# A nanobody against a YCII-related domain

The surface this nanobody covers takes in one face of a helix, the strands beside it and some neighbouring loops. It mixes aromatic and aliphatic side chains with several acidic ones, and belongs to a YCII-related domain-containing protein from Actinomycetes.

The target sequence is: MANPTHVLVHRYTPGTGPQEGTTELDAEMRVWAELDAQLRKAGQLVEGWALSDATATFGNTGTAASSQVVFALHAVAVDSDEAAQQLAARMPHLDYGSTTVHPVMS

The starting nanobody is: QVQLVESGGGLVQAGGSLRLSCTASGYLFPINAAAWYRQAPGKERELVAAIDSRGSTTYADSVKGRFTISRDNTKNTVSLQMDSLKPEDTAVYYCNAGFIYPPHDIEFEFWGQGTQVTVSS

Predicted starting complex, target first:
Amino acid sequence: MANPTHVLVHRYTPGTGPQEGTTELDAEMRVWAELDAQLRKAGQLVEGWALSDATATFGNTGTAASSQVVFALHAVAVDSDEAAQQLAARMPHLDYGSTTVHPVMS
Amino acid sequence: QVQLVESGGGLVQAGGSLRLSCTASGYLFPINAAAWYRQAPGKERELVAAIDSRGSTTYADSVKGRFTISRDNTKNTVSLQMDSLKPEDTAVYYCNAGFIYPPHDIEFEFWGQGTQVTVSS
Repeated sequence: MANPTHVLVHRYTPGTGPQEGTTELDAEMRVWAELDAQLRKAGQLVEGWALSDATATFGNTGTAASSQVVFALHAVAVDSDEAAQQLAARMPHLDYGSTTVHPVMS
Repeated sequence: QVQLVESGGGLVQAGGSLRLSCTASGYLFPINAAAWYRQAPGKERELVAAIDSRGSTTYADSVKGRFTISRDNTKNTVSLQMDSLKPEDTAVYYCNAGFIYPPHDIEFEFWGQGTQVTVSS
């Protein structure tokens, strides 16, 4: 198993994004499938997770809650921070969500 | 494009066992619900076993007590353990799986290409 170099954290704003039965959703899902295939072919996908809504929050949140929630993660093995950023910029949900890029501490 | 890839089929003698596997690729979201169907020559496709998102299972009467459906969400895999196989179980087995895209909880459904199971007497 390859060791990940970066974790991409994907978020979206609840209530936004393409609706079921639309061509916009079909296009978005095609992009996800293309990215998955490319990453697996290049040996760059270490692991991915789709996440449900959080069921609990612990600790002091600092009161300024983000409107975005995490819905997926990718652990990837790429050659540089720039490569990870380029991958993140290709995510299909960025018009209504976000992706943060986190180098894995070594 | 999502693909469901079946494996584990083949030739086995009556009374034997096989384990079928169905793994999703090209899609990073969890299997929501899944089922195995089978189709013998000259017959209609029939449900064999199903498992829902909560892990609740159902089985065709003809396979109860002999077959066990299970899933591994970490590997995005659904399996069918087939024990005490009979010649009547000979068929092409198809995996069917549903997925949810978390934005809007949108559901998708896909079929595998099928894997042959042959049980000789």

Residues are numbered sequentially along each chain, not by an antibody scheme. All structures and effects here come from computation, and none from experiment. Each variant carries one mutation and is compared with the parent, the best design up to that point.

## The base of CDR3 and the loop contacts with the strands

Is mutating the binder's glycine 98 to leucine harmful or helpful? Helpful, the prediction says. Neither residue makes steady contact with the target from this spot at the base of CDR3, so the contacts offer no explanation. Leucine is less flexible than glycine and may steady the loop. This variant becomes the parent.

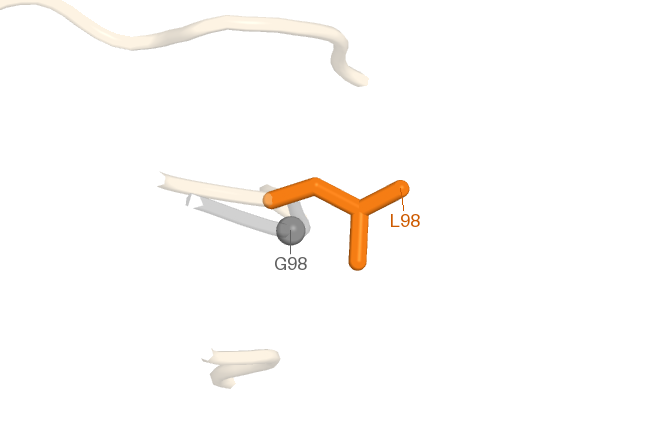
Glycine 98 to leucine has no target residue near enough to draw; in the close-ups, the old side chain is gray, the new one orange and target residues blue. Throughout, dashed lines are the polar contacts of just the one model drawn; the discussion ignores those that don't recur across predictions.

Does phenylalanine 29 to proline, in CDR1, favour or disfavour binding? It is predicted to disfavour it strongly, and no reliable binding pose emerges. The parent's Phe29 rests against the target's Trp32, Ala50, Ala72 and His74, between helix and strands. Proline probably cannot fill that space, and it also constrains the backbone. Phe29 stays.

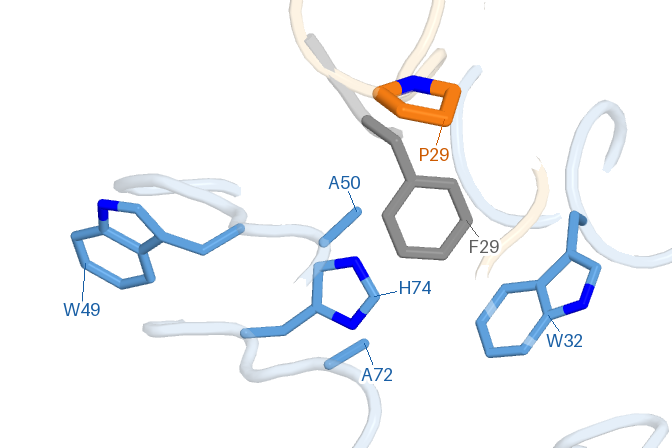
Phenylalanine 29 to proline, overlaid on the parent's pose, with target residues Trp32, Trp49, Ala50, Ala72 and His74.

Would proline 103 to arginine hurt the binder's grip? Yes, it is expected to weaken it severely. Pro103 in CDR3 lies against the target's Tyr12 and Phe71, whereas the arginine variant cannot be placed with confidence. A long, charged side chain seems a poor substitute for a compact ring that both shapes the loop and touches aromatic residues. The parent is unchanged.

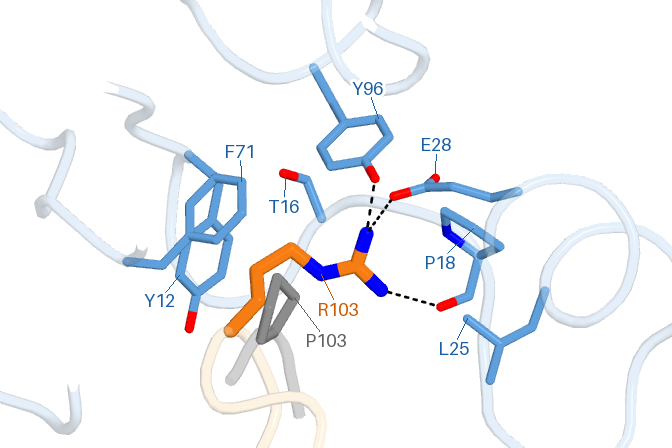
Proline 103 to arginine, with target residues including Tyr12, Phe71 and Tyr96.

True or false: does phenylalanine 29 to tryptophan strengthen binding? True, predicted binding improves. The larger ring keeps the target's Trp32, Ala50 and Ala72, and trades His74 for Phe71. The rest of CDR1 adjusts, with the backbone hydrogen bond to the target's Asp36 passing from Gly26 to Leu28. Tryptophan plausibly fills the space between helix and strands more completely, and Trp29 is carried forward.

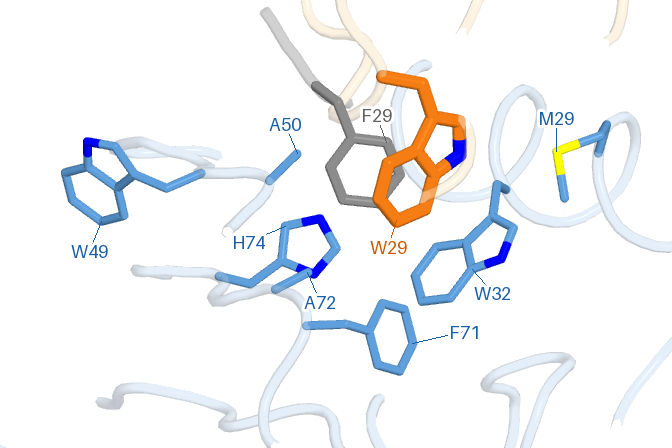
Phenylalanine 29 to tryptophan, with target residues including Trp32, Ala50, Phe71, Ala72 and His74.

## CDR3 along the helix and its neighbours

Is phenylalanine 108 to tyrosine harmful or helpful? Harmful, according to the model. Phe108 sits against Met29 of the target helix. Tyrosine keeps that contact, reaches Leu25 and Asp26, and forms a hydrogen bond with Asp26. Meanwhile, the binder's Tyr101 loses the target's Phe71, so accommodating the hydroxyl may shift the loop at a cost. An added hydrogen bond need not improve a design, and Phe108 remains.

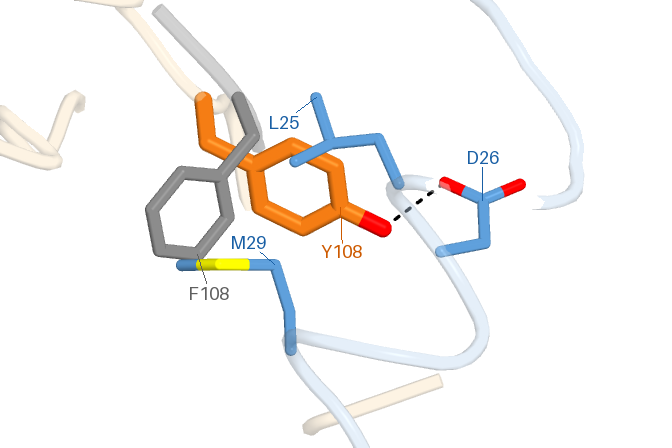
Phenylalanine 108 to tyrosine, beside the target's Leu25, Asp26 and Met29.

Does proline 102 to isoleucine favour or disfavour binding? The computed effect is heavily unfavourable. Pro102 only grazes the target's Tyr12, Ala50, Leu51 and Phe71, and isoleucine's contact is similarly faint. Further along CDR3, however, His104 loses its packing on the target's Tyr12 and its hydrogen bond to the Gly15 backbone. The proline probably matters for holding the loop in shape, and it is kept.

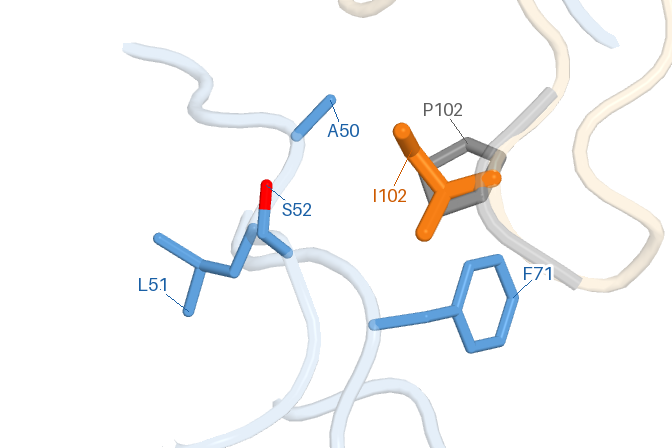
Proline 102 to isoleucine, near the target's Ala50, Leu51, Ser52 and Phe71.

Would phenylalanine 108 to methionine hurt the binder's grip? Yes, predicted binding falls sharply. Methionine still touches the target's Met29, but the binder's Tyr101 loses Phe71, and His104 loses Tyr12 and its hydrogen bond to Gly15. Taken with the tyrosine variant, this suggests that a rigid, wholly nonpolar ring best supports CDR3 here. The parent stands.

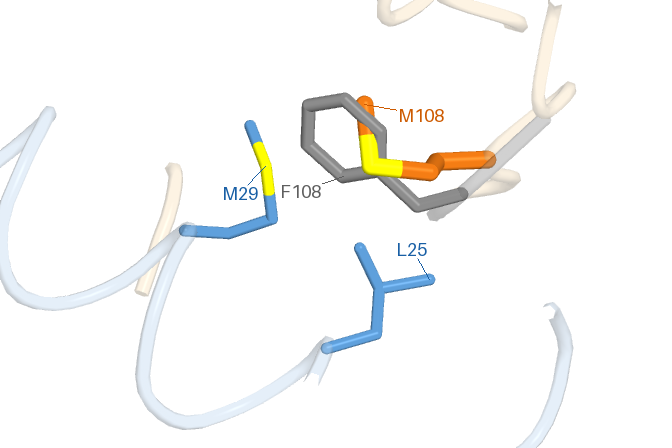
Phenylalanine 108 to methionine, beside the target's Leu25 and Met29.

True or false: does isoleucine 106 to leucine strengthen binding? True, modelled binding improves. Ile106 contacts the target's Glu20 and Leu25, and leucine adds the loop residues Pro18 and Gln19. The two side chains are the same size, but leucine branches farther from the backbone, which seems to suit this patch. The gain comes even though the binder's Tyr101 gives up packing on Glu28 and a hydrogen bond to Trp32. Leu106 joins the parent.

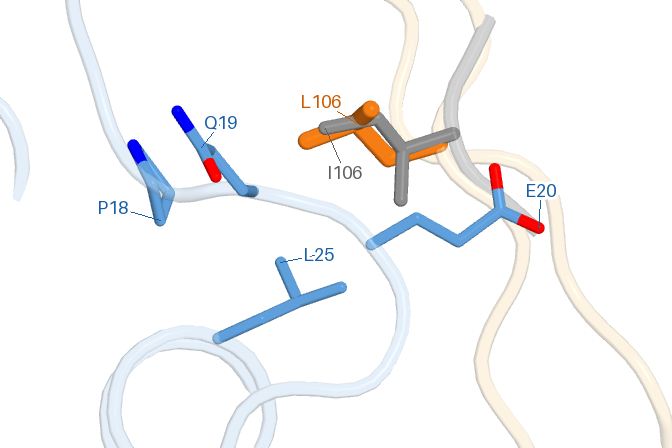
Isoleucine 106 to leucine, against the target's Pro18, Gln19, Glu20 and Leu25.

Is glutamate 107 to aspartate harmful or helpful? Very harmful, by prediction. The binder's Glu107 lies near the like-charged Glu20 of the target, while aspartate only brushes Glu20 and Leu25. Elsewhere, the binder's His104 loses Pro14, and Phe110 loses the target's Met29. Holding the charge closer to the backbone may disturb CDR3, though the local contacts hardly account for so large a drop. Glu107 stays.

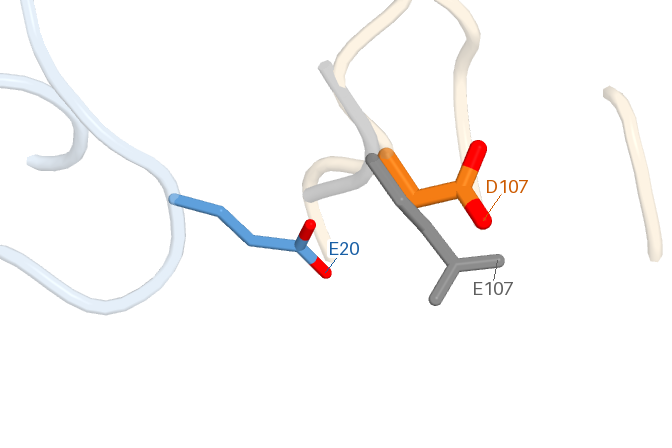
Glutamate 107 to aspartate, near the target's Glu20.

## CDR1 between helix and strands

Does changing tryptophan 29 back to phenylalanine favour or disfavour binding in the current parent? It greatly disfavours predicted binding. The smaller ring holds on to the target's Trp32, Ala50 and Phe71 but loses Ala72. The binder's Tyr27 also loses its contact with Trp32 and its hydrogen bond to the backbone of the target's Met29. Tryptophan's bulk appears to help seat the surrounding loop, and it is retained.

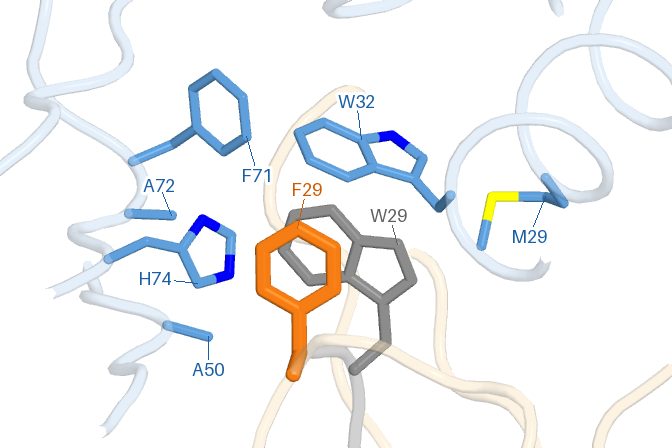
Tryptophan 29 to phenylalanine, with target residues including Trp32, Ala50, Phe71 and Ala72.

Would leucine 28 to valine hurt the binder's grip? Yes, the model expects a much weaker hold. The binder's Leu28 nestles among the target's Trp32, Gly48, Trp49, Ala72 and His74. Valine preserves the backbone hydrogen bond to Asp36, keeps Gly48 and Trp49 and picks up Ala50, but loses Trp32, Ala72 and His74. It is probably too short to span the pocket, so Leu28 remains.

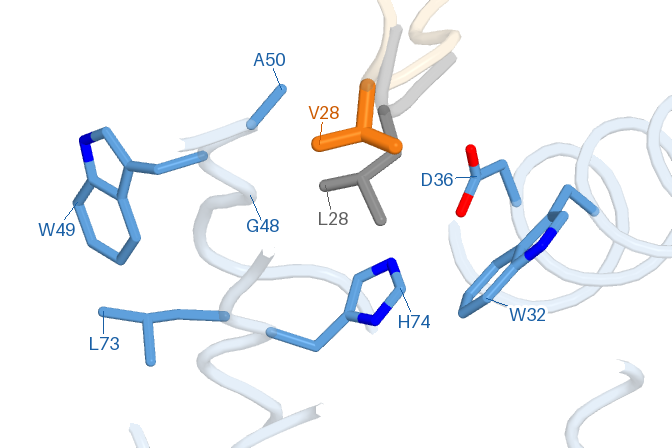
Leucine 28 to valine, with target residues including Trp32, Asp36, Gly48, Trp49, Ala50 and His74.

## The aromatic centre and the acidic edge

True or false: does tyrosine 101 to arginine strengthen binding? False, computed binding gets far weaker. Tyr101 in CDR3 lies against the target's Met29, Trp32 and Phe71 and forms hydrogen bonds with its Glu28 and Tyr96. Arginine makes a salt bridge with Glu28 and keeps Met29 and the bond to Tyr96, but loses Trp32 and Phe71. Pairing charges apparently cannot replace that aromatic packing. Tyr101 is kept.

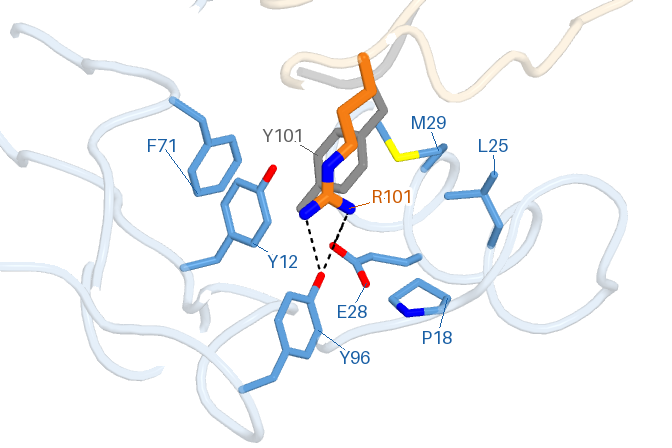
Tyrosine 101 to arginine, with target residues including Glu28, Met29, Phe71 and Tyr96.

Is glutamate 109 to aspartate harmful or helpful? Neither, as far as the prediction can tell. This CDR3 position makes no steady contact with the target in either form, so shortening its side chain presumably leaves the interface alone. The parent keeps Glu109.

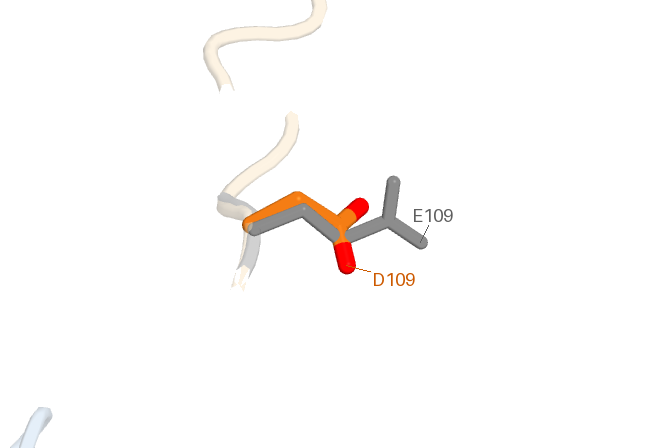
Glutamate 109 to aspartate, with no target residue close enough to show.

Does tyrosine 101 to tryptophan favour or disfavour binding? It is modelled as strongly unfavourable. Tryptophan maintains the packing on the target's Met29, Trp32 and Phe71, but the hydrogen bonds to Glu28 and Tyr96 disappear. This complements the arginine variant, which keeps the polar contacts and sacrifices packing. The site seems to need both, and tyrosine stays.

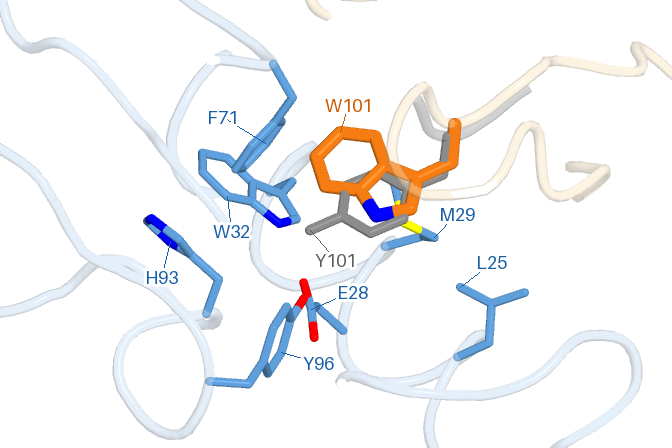
Tyrosine 101 to tryptophan, with target residues including Glu28, Met29, Trp32, Phe71 and Tyr96.

Would glutamate 107 to asparagine hurt the binder's grip? No, predicted binding holds about steady. Asparagine removes the like-charge pairing with the target's Glu20, packs against that residue and forms hydrogen bonds with it through side chain and backbone. These contacts bring no clear gain, so the parent keeps Glu107. Since asparagine is about as short as aspartate, length alone is unlikely to explain the earlier loss.

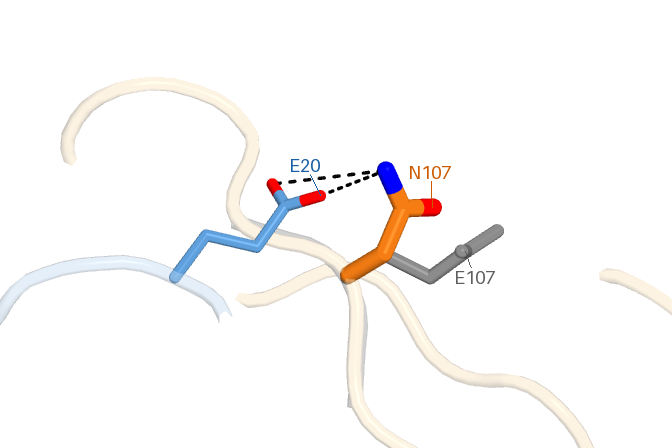
Glutamate 107 to asparagine, near the target's Glu20.

True or false: does tyrosine 101 to leucine strengthen binding? False, the prediction is far poorer and yields no dependable pose. Leucine has neither an aromatic ring to lay against the target's Trp32 and Phe71 nor a hydroxyl for Glu28 and Tyr96. Being hydrophobic is apparently not enough here, and the parent is unchanged.

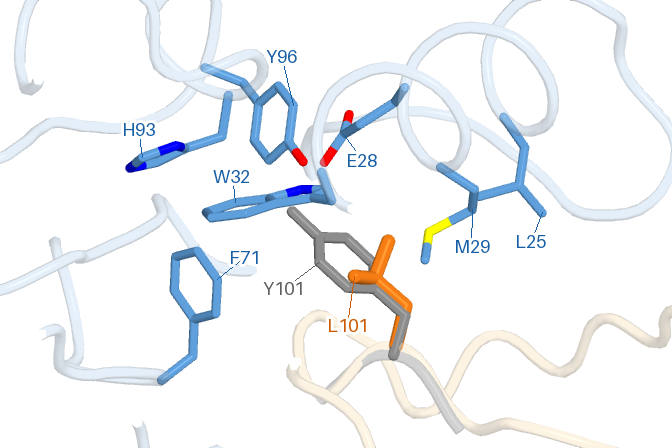
Tyrosine 101 to leucine, with target residues including Glu28, Trp32, Phe71 and Tyr96.

## The strand face

Is leucine 28 to tyrosine harmful or helpful? Severely harmful, the model suggests, as it cannot settle on a convincing complex. A long, rigid ring with a polar tip may not fit where leucine meets the target's Trp32, Gly48, Trp49, Ala72 and His74. With valine also faring badly, this pocket appears selective about size and shape. Leu28 stays.

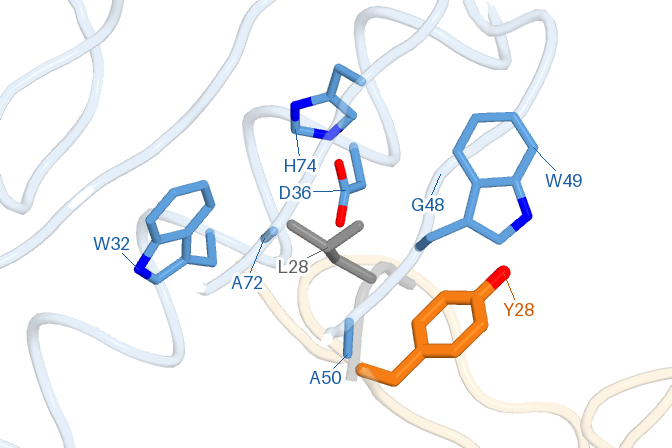
Leucine 28 to tyrosine, overlaid on the parent's pose, with target residues including Trp32, Gly48, Trp49, Ala72 and His74.

Does proline 103 to phenylalanine favour or disfavour binding? It disfavours predicted binding by a wide margin. Phenylalanine keeps proline's contacts with the target's Tyr12 and Phe71 and adds Tyr96, but the binder's His104 loses Tyr12 and its Leu28 loses His74. As with arginine, the likely trouble is extra bulk together with the loss of proline's backbone constraint. Pro103 remains.

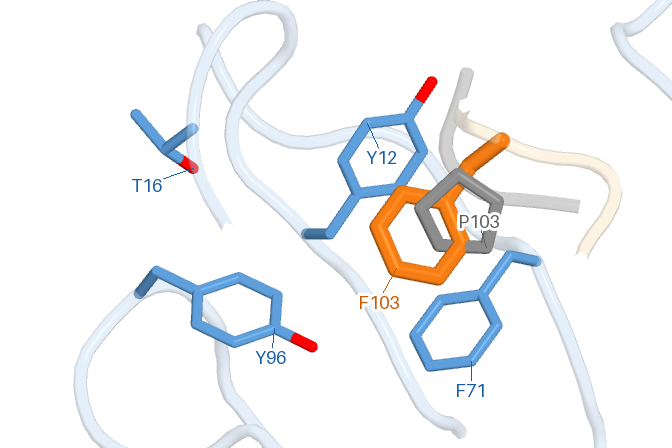
Proline 103 to phenylalanine, with the target's Tyr12, Thr16, Phe71 and Tyr96.

## What the target asks of a binder

The best design overall combines glycine 98 to leucine, phenylalanine 29 to tryptophan and isoleucine 106 to leucine. It is predicted to bind far better than the starting nanobody, and its interface is modelled with confidence.

Its sequence is: QVQLVESGGGLVQAGGSLRLSCTASGYLWPINAAAWYRQAPGKERELVAAIDSRGSTTYADSVKGRFTISRDNTKNTVSLQMDSLKPEDTAVYYCNALFIYPPHDLEFEFWGQGTQVTVSS

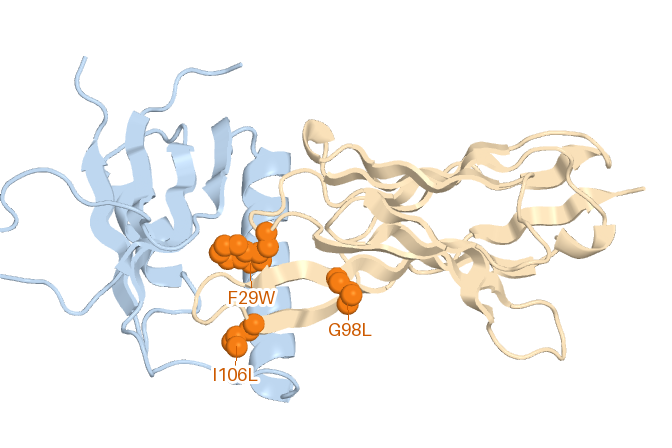
The final complex, with the target in pale blue, the binder in pale orange and the side chains that differ from the start as orange spheres.

In CDR1, the predictions favour leucine at binder position 28 and tryptophan at 29, filling the space between the target's Trp32 and its strands. In CDR3, they favour tyrosine at 101, which combines aromatic packing with hydrogen bonds to the target's Glu28 and Tyr96. They also favour prolines at 102 and 103, leucine at 106 against the target's Pro18 to Glu20 loop, and phenylalanine at 108 on the target's Met29. Leucine is preferred to glycine at 98, despite making no steady contact.

The edge allows some freedom, with glutamate or asparagine at binder position 107 and either acidic residue at 109. The predictions argue against aspartate at 107, a smaller ring at 29, a shorter or much bulkier side chain at 28, and replacing either CDR3 proline. They also warn against gaining a salt bridge or hydrogen bond at the expense of packing on the target's Trp32 and Phe71.